The target is the tail completion protein of an uncultured Caudovirales phage.

Target sequence: MAGIFTDAIDTVAASLTALGLKPVTDPRNARPLTVFIELPSFESFGANPTSKVSDVTIVIRVLGAPPGNQDSTDYILGVVDTILGSDIAVINGQPSIATVGSQDLPCYDLTVKLTATL

Starting nanobody, numbered sequentially along the chain: EVQLVESGGGLVQPGGSLTLSCAASGSTSSLGTMAWYRQAPGKKRELVAGILPIGTTYYMDSVKGRFTISRDNAKNSVYLQMNSLRAEDTAVYYCAAEDLYTDEPYPYWGQGTLVTVSS

Here is the predicted structure of the unmutated complex.
Amino acid sequence: MAGIFTDAIDTVAASLTALGLKPVTDPRNARPLTVFIELPSFESFGANPTSKVSDVTIVIRVLGAPPGNQDSTDYILGVVDTILGSDIAVINGQPSIATVGSQDLPCYDLTVKLTATL
Amino acid sequence: EVQLVESGGGLVQPGGSLTLSCAASGSTSSLGTMAWYRQAPGKKRELVAGILPIGTTYYMDSVKGRFTISRDNAKNSVYLQMNSLRAEDTAVYYCAAEDLYTDEPYPYWGQGTLVTVSS
């Protein structure tokens, strides 16, 4: 029933849950010490009229804690190490800052690639 | 549904130690991050320490090196060892837990245990 984007989000969320990490898909629930799953992007190349294959890319944001906490870097890198050691197909990552409500959280953005066939 | 029960609070002198315990019961297989929050009179509730099911920890700056959070997944319990206590650590300490399968932030909270640090 679900489409390729919902399936991709659900797959990433299930994988994070299996690692004991809290996935968040609703921006209103983004909060410290969770992993925010952004909406997917896609490229629909390589597909032919009889077989449609799409590369789906999802950025996940490992959220640390509010400014003024020096332990957030160690936490974030520990979570990133856990994700990199898993079956989640991370293709790149970089440190960033996430604005959540009125506060900025240190974070680490990981790009995950999934291949879907229609 | 999950119930959290804290214990271990009390009165202690500066430089002293306490161990807080939090036991979870009910449908505990869905628990994610477990955390200790504290709230002093007239202040906002603040995250003190957190621990993931996989053991990764977080501490606020003012307690790092003095407090240690630990977790026993088999007993569904989380502990906060507090050493070198200071007057500013005086607060009601709350155990809280995330649920891995619901969107509600920290749906489970204990009733709190009072820690008073005074000379």

Every structure and binding effect described here is a computer prediction, not a measurement.

## Y58H and L100A

What happens when the binder takes two smaller side chains, Y58H in CDR2 and L100A in CDR3? The mutant ranks lower than the starting design, which remains the incumbent. His58 keeps most of tyrosine's packing and hydrogen-bonds to target Asp71. But where Leu100 rests against target Thr17, Gly20 and Leu21, alanine only grazes Thr17 and Lys22, which may explain the loss.

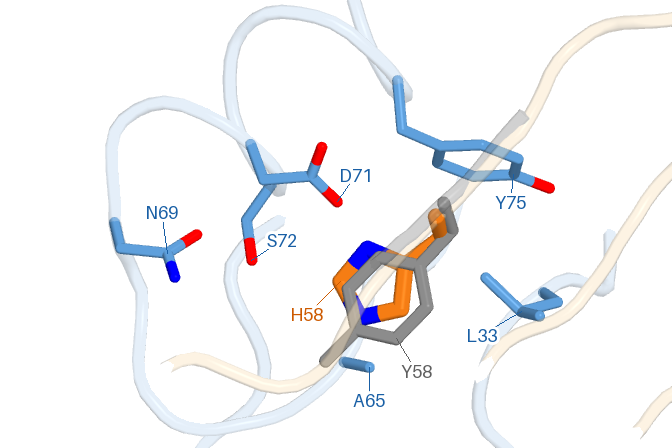
Y58H near target Leu33, Ala65, Asp71 and Tyr75, with the old side chain gray, the new one orange and target residues blue. The close-ups each come from a single predicted structure, whose polar contacts are dashed; the text counts only contacts that most of the models share.

## I54L and L100P

How about I54L in CDR2 with L100P? This is a far poorer predicted binder, with no reliable placement on the target. In the incumbent, Ile54 meets target Thr82. Proline removes Leu100's reach and constrains the backbone, so it may distort CDR3, though either swap could be responsible.

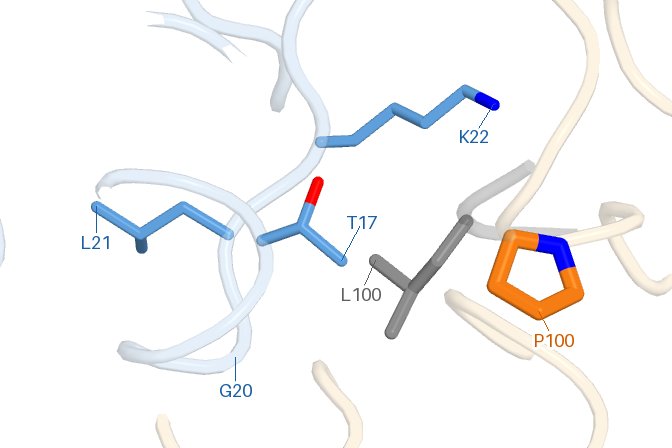
L100P beside target Thr17, Gly20, Leu21 and Lys22.

## G32S and Y106K

What do G32S in CDR1 and Y106K in CDR3 do? The mutant ranks higher and becomes the incumbent. Gly32 has no lasting contact, whereas Ser32 hydrogen-bonds to the backbone of target Gly20. Position 106 only brushes target Arg31 either way, making serine the likelier contributor. Binder Thr33, Glu98 and Pro107 also gain packing, while Pro105 loses some.

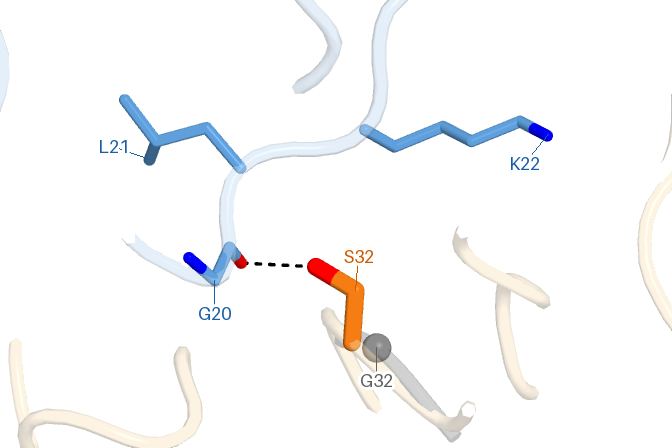
G32S beside target Gly20, Leu21 and Lys22.

## Y59H and P105R

Where does Y59H in CDR2, paired with P105R in CDR3, leave us? The swaps are predicted to be tolerated, with no real gain, so the incumbent stays. His59 retains a backbone hydrogen bond to target Asp71, which needs no particular side chain, and adds one to Asn69. Arg105 trades proline's backbone bond to target Arg31 for packing against Asn29.

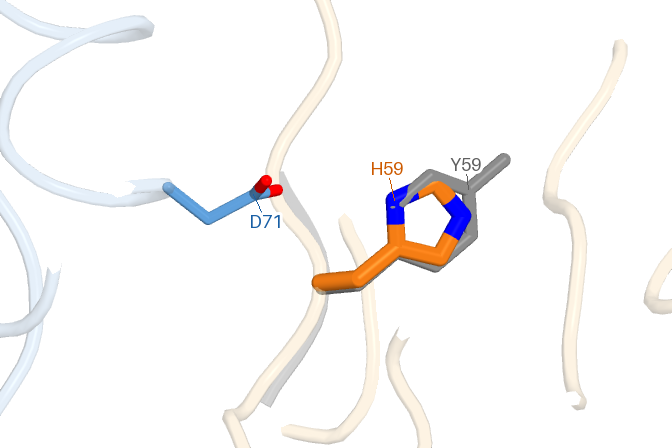
Y59H next to target Asp71.

## Y58R and D99Y

Suppose Y58R comes with D99Y in CDR3: what then? The mutant ranks far lower and has no dependable pose. The incumbent's Tyr58 lies against target Leu33, Ala65, Asp71, Ser72 and Tyr75, a partly nonpolar patch that may suit arginine poorly. Asp99 bonds to target Lys22 through its backbone, which a bulky replacement might shift.

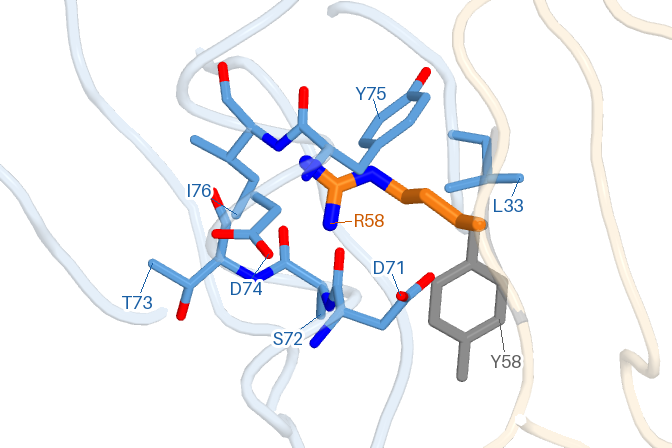
Y58R laid onto the earlier design's pose, near target Leu33, Asp71 and Tyr75.

## S32K and L100R

What comes of two positive charges, S32K and L100R? They are predicted to be severely damaging, and the complex cannot be modelled with confidence. Ser32 and Leu100 both sit against target Gly20, close to Lys22. Long cationic replacements could crowd that loop and repel the lysine.

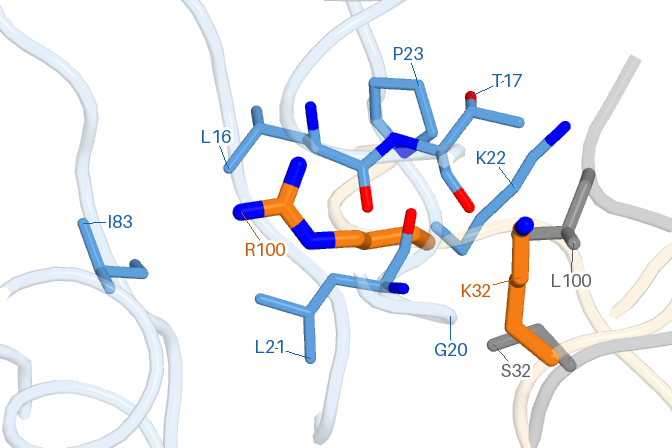
S32K and L100R laid onto the earlier design's pose, around target Thr17, Gly20 and Lys22.

## I54G and E98D

How does the binder respond to I54G, with E98D in CDR3? It ranks far lower. Asp98 preserves glutamate's packing against target Lys22 and its salt bridge to Arg31. Glycine, however, gives up Ile54's contact with target Thr82 and may loosen CDR2, so suspicion falls mainly there.

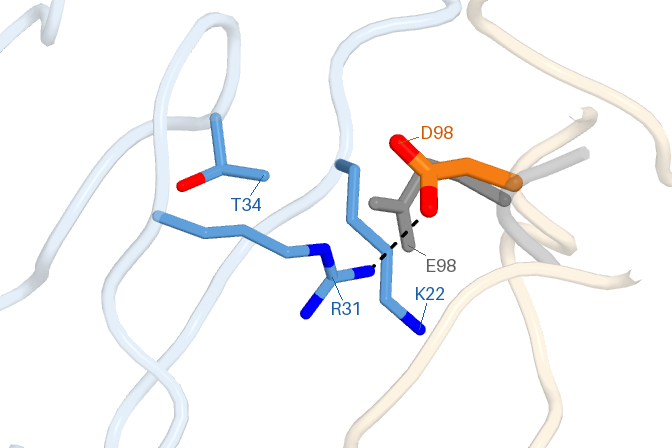
E98D among target Lys22, Arg31 and Thr34.

## T56N and K106Y

What if T56N in CDR2 accompanies the reversion K106Y? The result is a poorer predicted binder. Thr56 leans on target Tyr75, while asparagine merely skims Gly78, Val79 and Thr82, perhaps being too polar for this helix face. Position 106 stays peripheral, but binder Ser32 loses its hydrogen bond, and Thr33 and Leu52 lose packing.

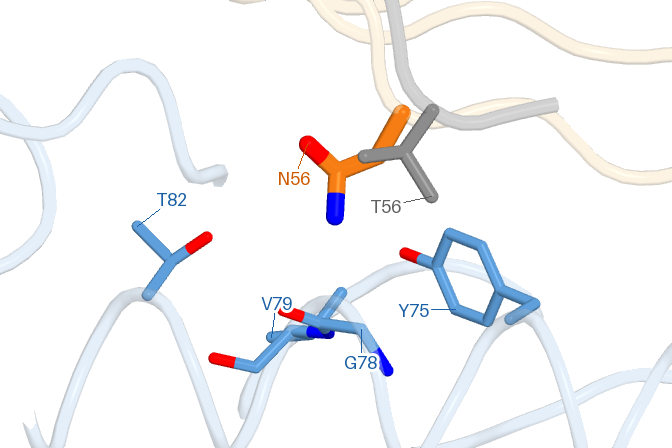
T56N facing target Tyr75, Gly78, Val79 and Thr82.

## P105Y and P107Q

What follows when P105Y and P107Q replace both CDR3 prolines? The mutant ranks lower. Tyr105 exchanges the backbone bond to target Arg31 for hydrogen bonds to Asp26 and Arg28 and packing against Asn29, while Gln107 still meets target Arg31. Yet binder Leu100 loses target Leu21, and binder Thr102 its bond to target Lys22. The prolines may help shape the loop.

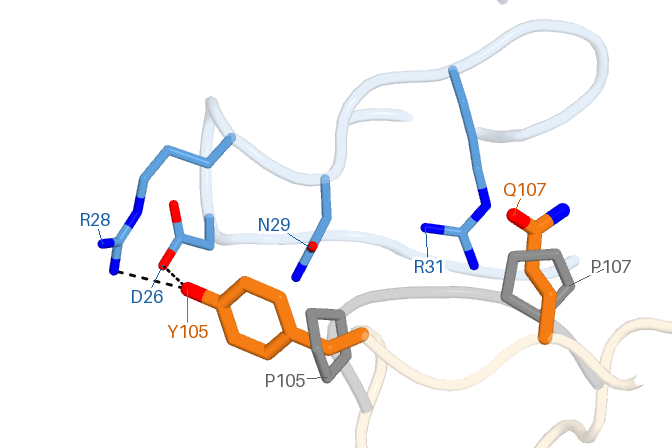
P105Y and P107Q near target Asp26, Arg28, Asn29 and Arg31.

## T33V and T56V

What about turning two threonines into valines, T33V in CDR1 and T56V? This is predicted to be advantageous, and both swaps carry forward. Each replaces a hydroxyl with a methyl, plausibly a better match for nonpolar neighbours. Val33 keeps the contact with target Leu33, and Val56 covers target Gly78 as well as Tyr75. Binder Ser32 also gains a hydrogen bond to the backbone of target Lys22.

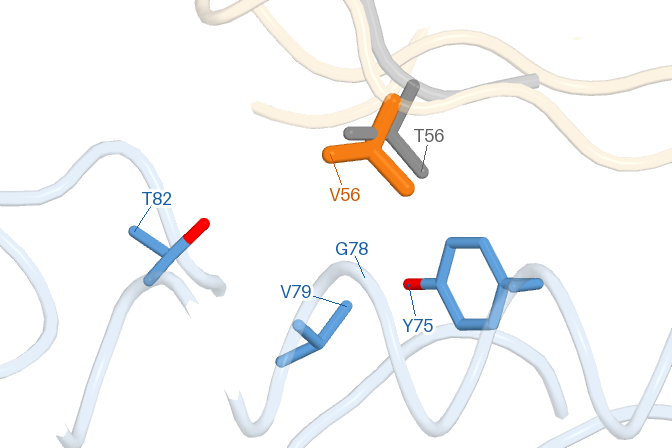
T56V facing target Tyr75, Gly78, Val79 and Thr82.

## V56L and D103E

How do longer side chains fare, with V56L and, in CDR3, D103E? The mutant is a better predicted binder and takes over as incumbent. Leu56 extends along the target helix to Val79. Glu103 keeps aspartate's hydrogen-bond partners, target Thr25, Asp26 and Asn29, adding a bond to Thr25's backbone and packing against Val24 and Asn29. Extra reach may help at either site.

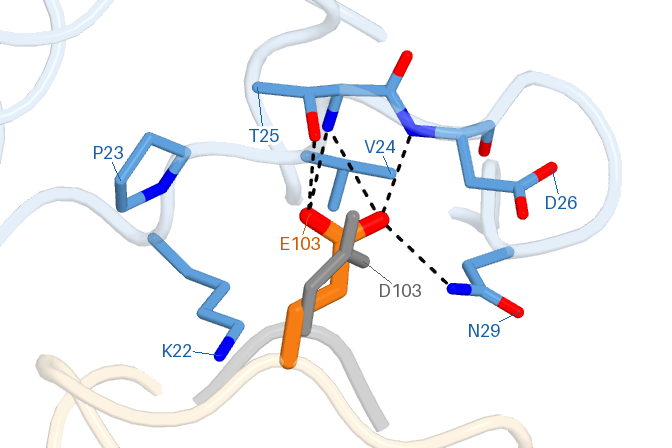
D103E alongside target Val24, Thr25, Asp26 and Asn29.

## L52T and T57I

Which way do L52T and T57I, both in CDR2, move the design? It ranks lower. Leu52 spans target Leu21 and Tyr75, but the shorter threonine reaches only Tyr75. Position 57 hardly engages the target in either form, so the lost span seems the likelier cause. Binder Ser32 and Tyr59 each lose a hydrogen bond too.

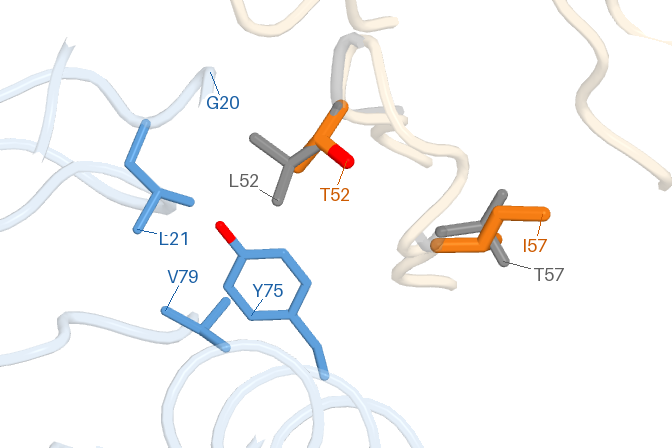
L52T and T57I with target Gly20, Leu21, Tyr75 and Val79.

## E98Y and P107Q

What would you expect from E98Y with P107Q? The pair is predicted to be highly damaging, and no trustworthy pose emerges. Glu98 lies against target Lys22, Arg31 and Thr34, and tyrosine cannot reproduce its salt bridge to Arg31. The earlier Gln107 mutant keeps its pose, which points toward the loss of glutamate.

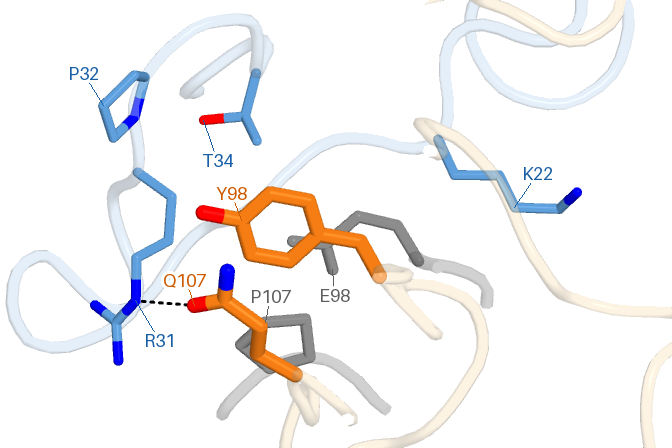
E98Y and P107Q around target Lys22, Arg31 and Thr34.

## Y58L and E104R

And Y58L, together with the CDR3 charge reversal E104R? The mutant ranks about level, leaving the incumbent in place. Leu58 keeps target Ala65, Ser72 and Tyr75, losing Leu33 and Asp71 but gaining Gln70, so a ring seems optional here. Position 104 bonds to target Arg31 through its backbone with either charge.

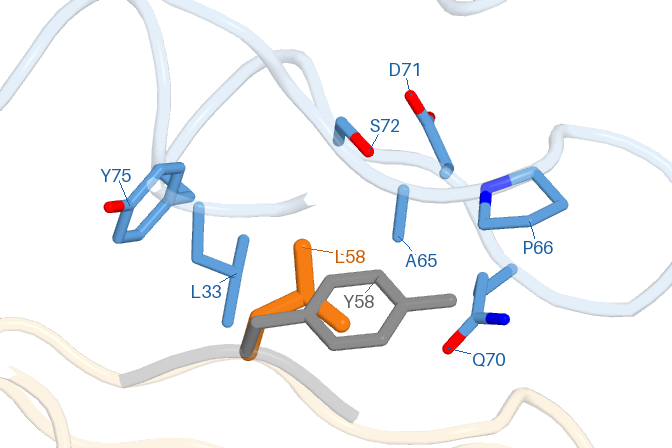
Y58L among target Leu33, Ala65, Gln70, Ser72 and Tyr75.

## P105L and P107D

What if the prolines change through P105L and P107D? This is a much poorer predicted binder. Leu105 packs against target Arg31 instead of bonding to it, and Asp107 turns packing into a salt bridge with the same arginine. These contacts do not explain the drop, though elsewhere binder Ser32 and Leu52 lose target Lys22 and Leu21, respectively.

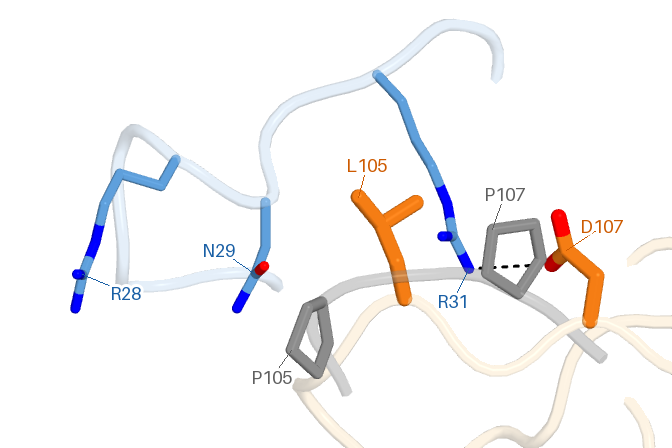
P105L and P107D near target Arg28, Asn29 and Arg31.

## G50Y and L100Y

What do two tyrosines bring, G50Y in CDR2 and L100Y? The mutant ranks far lower. Gly50 scarcely reaches target Leu33, whereas Tyr50 bonds to its backbone and presses against it and Tyr75. Tyr100 retains leucine's contacts with target Thr17 and Gly20. However, binder Ser32 loses both hydrogen bonds, suggesting that the added bulk displaces CDR1.

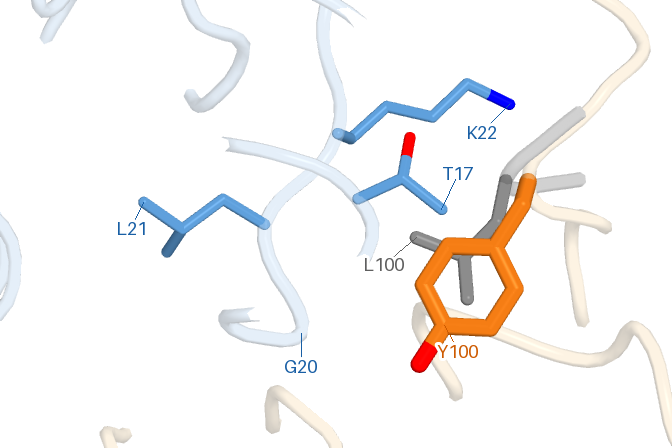
L100Y beside target Thr17, Gly20, Leu21 and Lys22.

## What the target wants

The best design is the incumbent established by V56L and D103E. It differs from the start by G32S, T33V, T56L, D103E and Y106K, and is a far better predicted binder with a confidently modelled interface.

Final sequence: EVQLVESGGGLVQPGGSLTLSCAASGSTSSLSVMAWYRQAPGKKRELVAGILPIGLTYYMDSVKGRFTISRDNAKNSVYLQMNSLRAEDTAVYYCAAEDLYTEEPKPYWGQGTLVTVSS

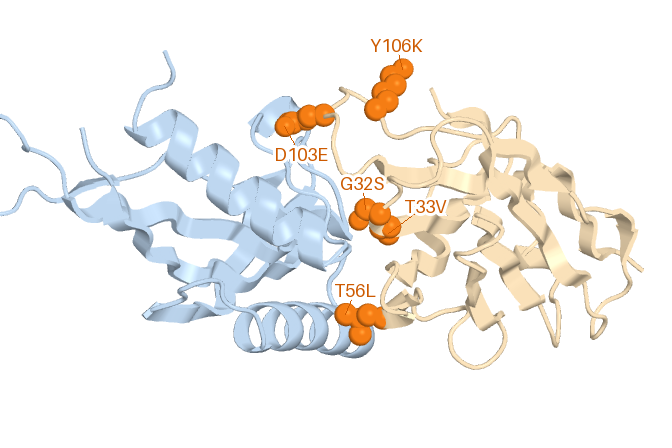
The final complex, with the target pale blue, the binder pale orange and side chains that differ from the start as orange spheres.

So what do the predictions favor? Since the swaps come in pairs, each preference is an inference. One side of the interface favors nonpolar binder residues: Val33 against target Leu33, Leu52 across target Leu21 and Tyr75, Ile54 and Leu56 along the target helix, and tyrosine or leucine at 58. Leu100, against target Thr17 and Gly20, is worth keeping, as every mutant replacing it ranks lower.

Along the target's loop from Gly20 to Arg31, the predictions favor well-placed polar groups on the binder: a small hydrogen-bonding serine at 32, glutamate at 103 to reach the exposed backbone, and glutamate at 98 to pair with target Arg31. They disfavor bulk at binder positions 32 and 50, smaller or more polar residues at 52, 54 and 56, and replacing Pro107, even when the mutant makes attractive new contacts.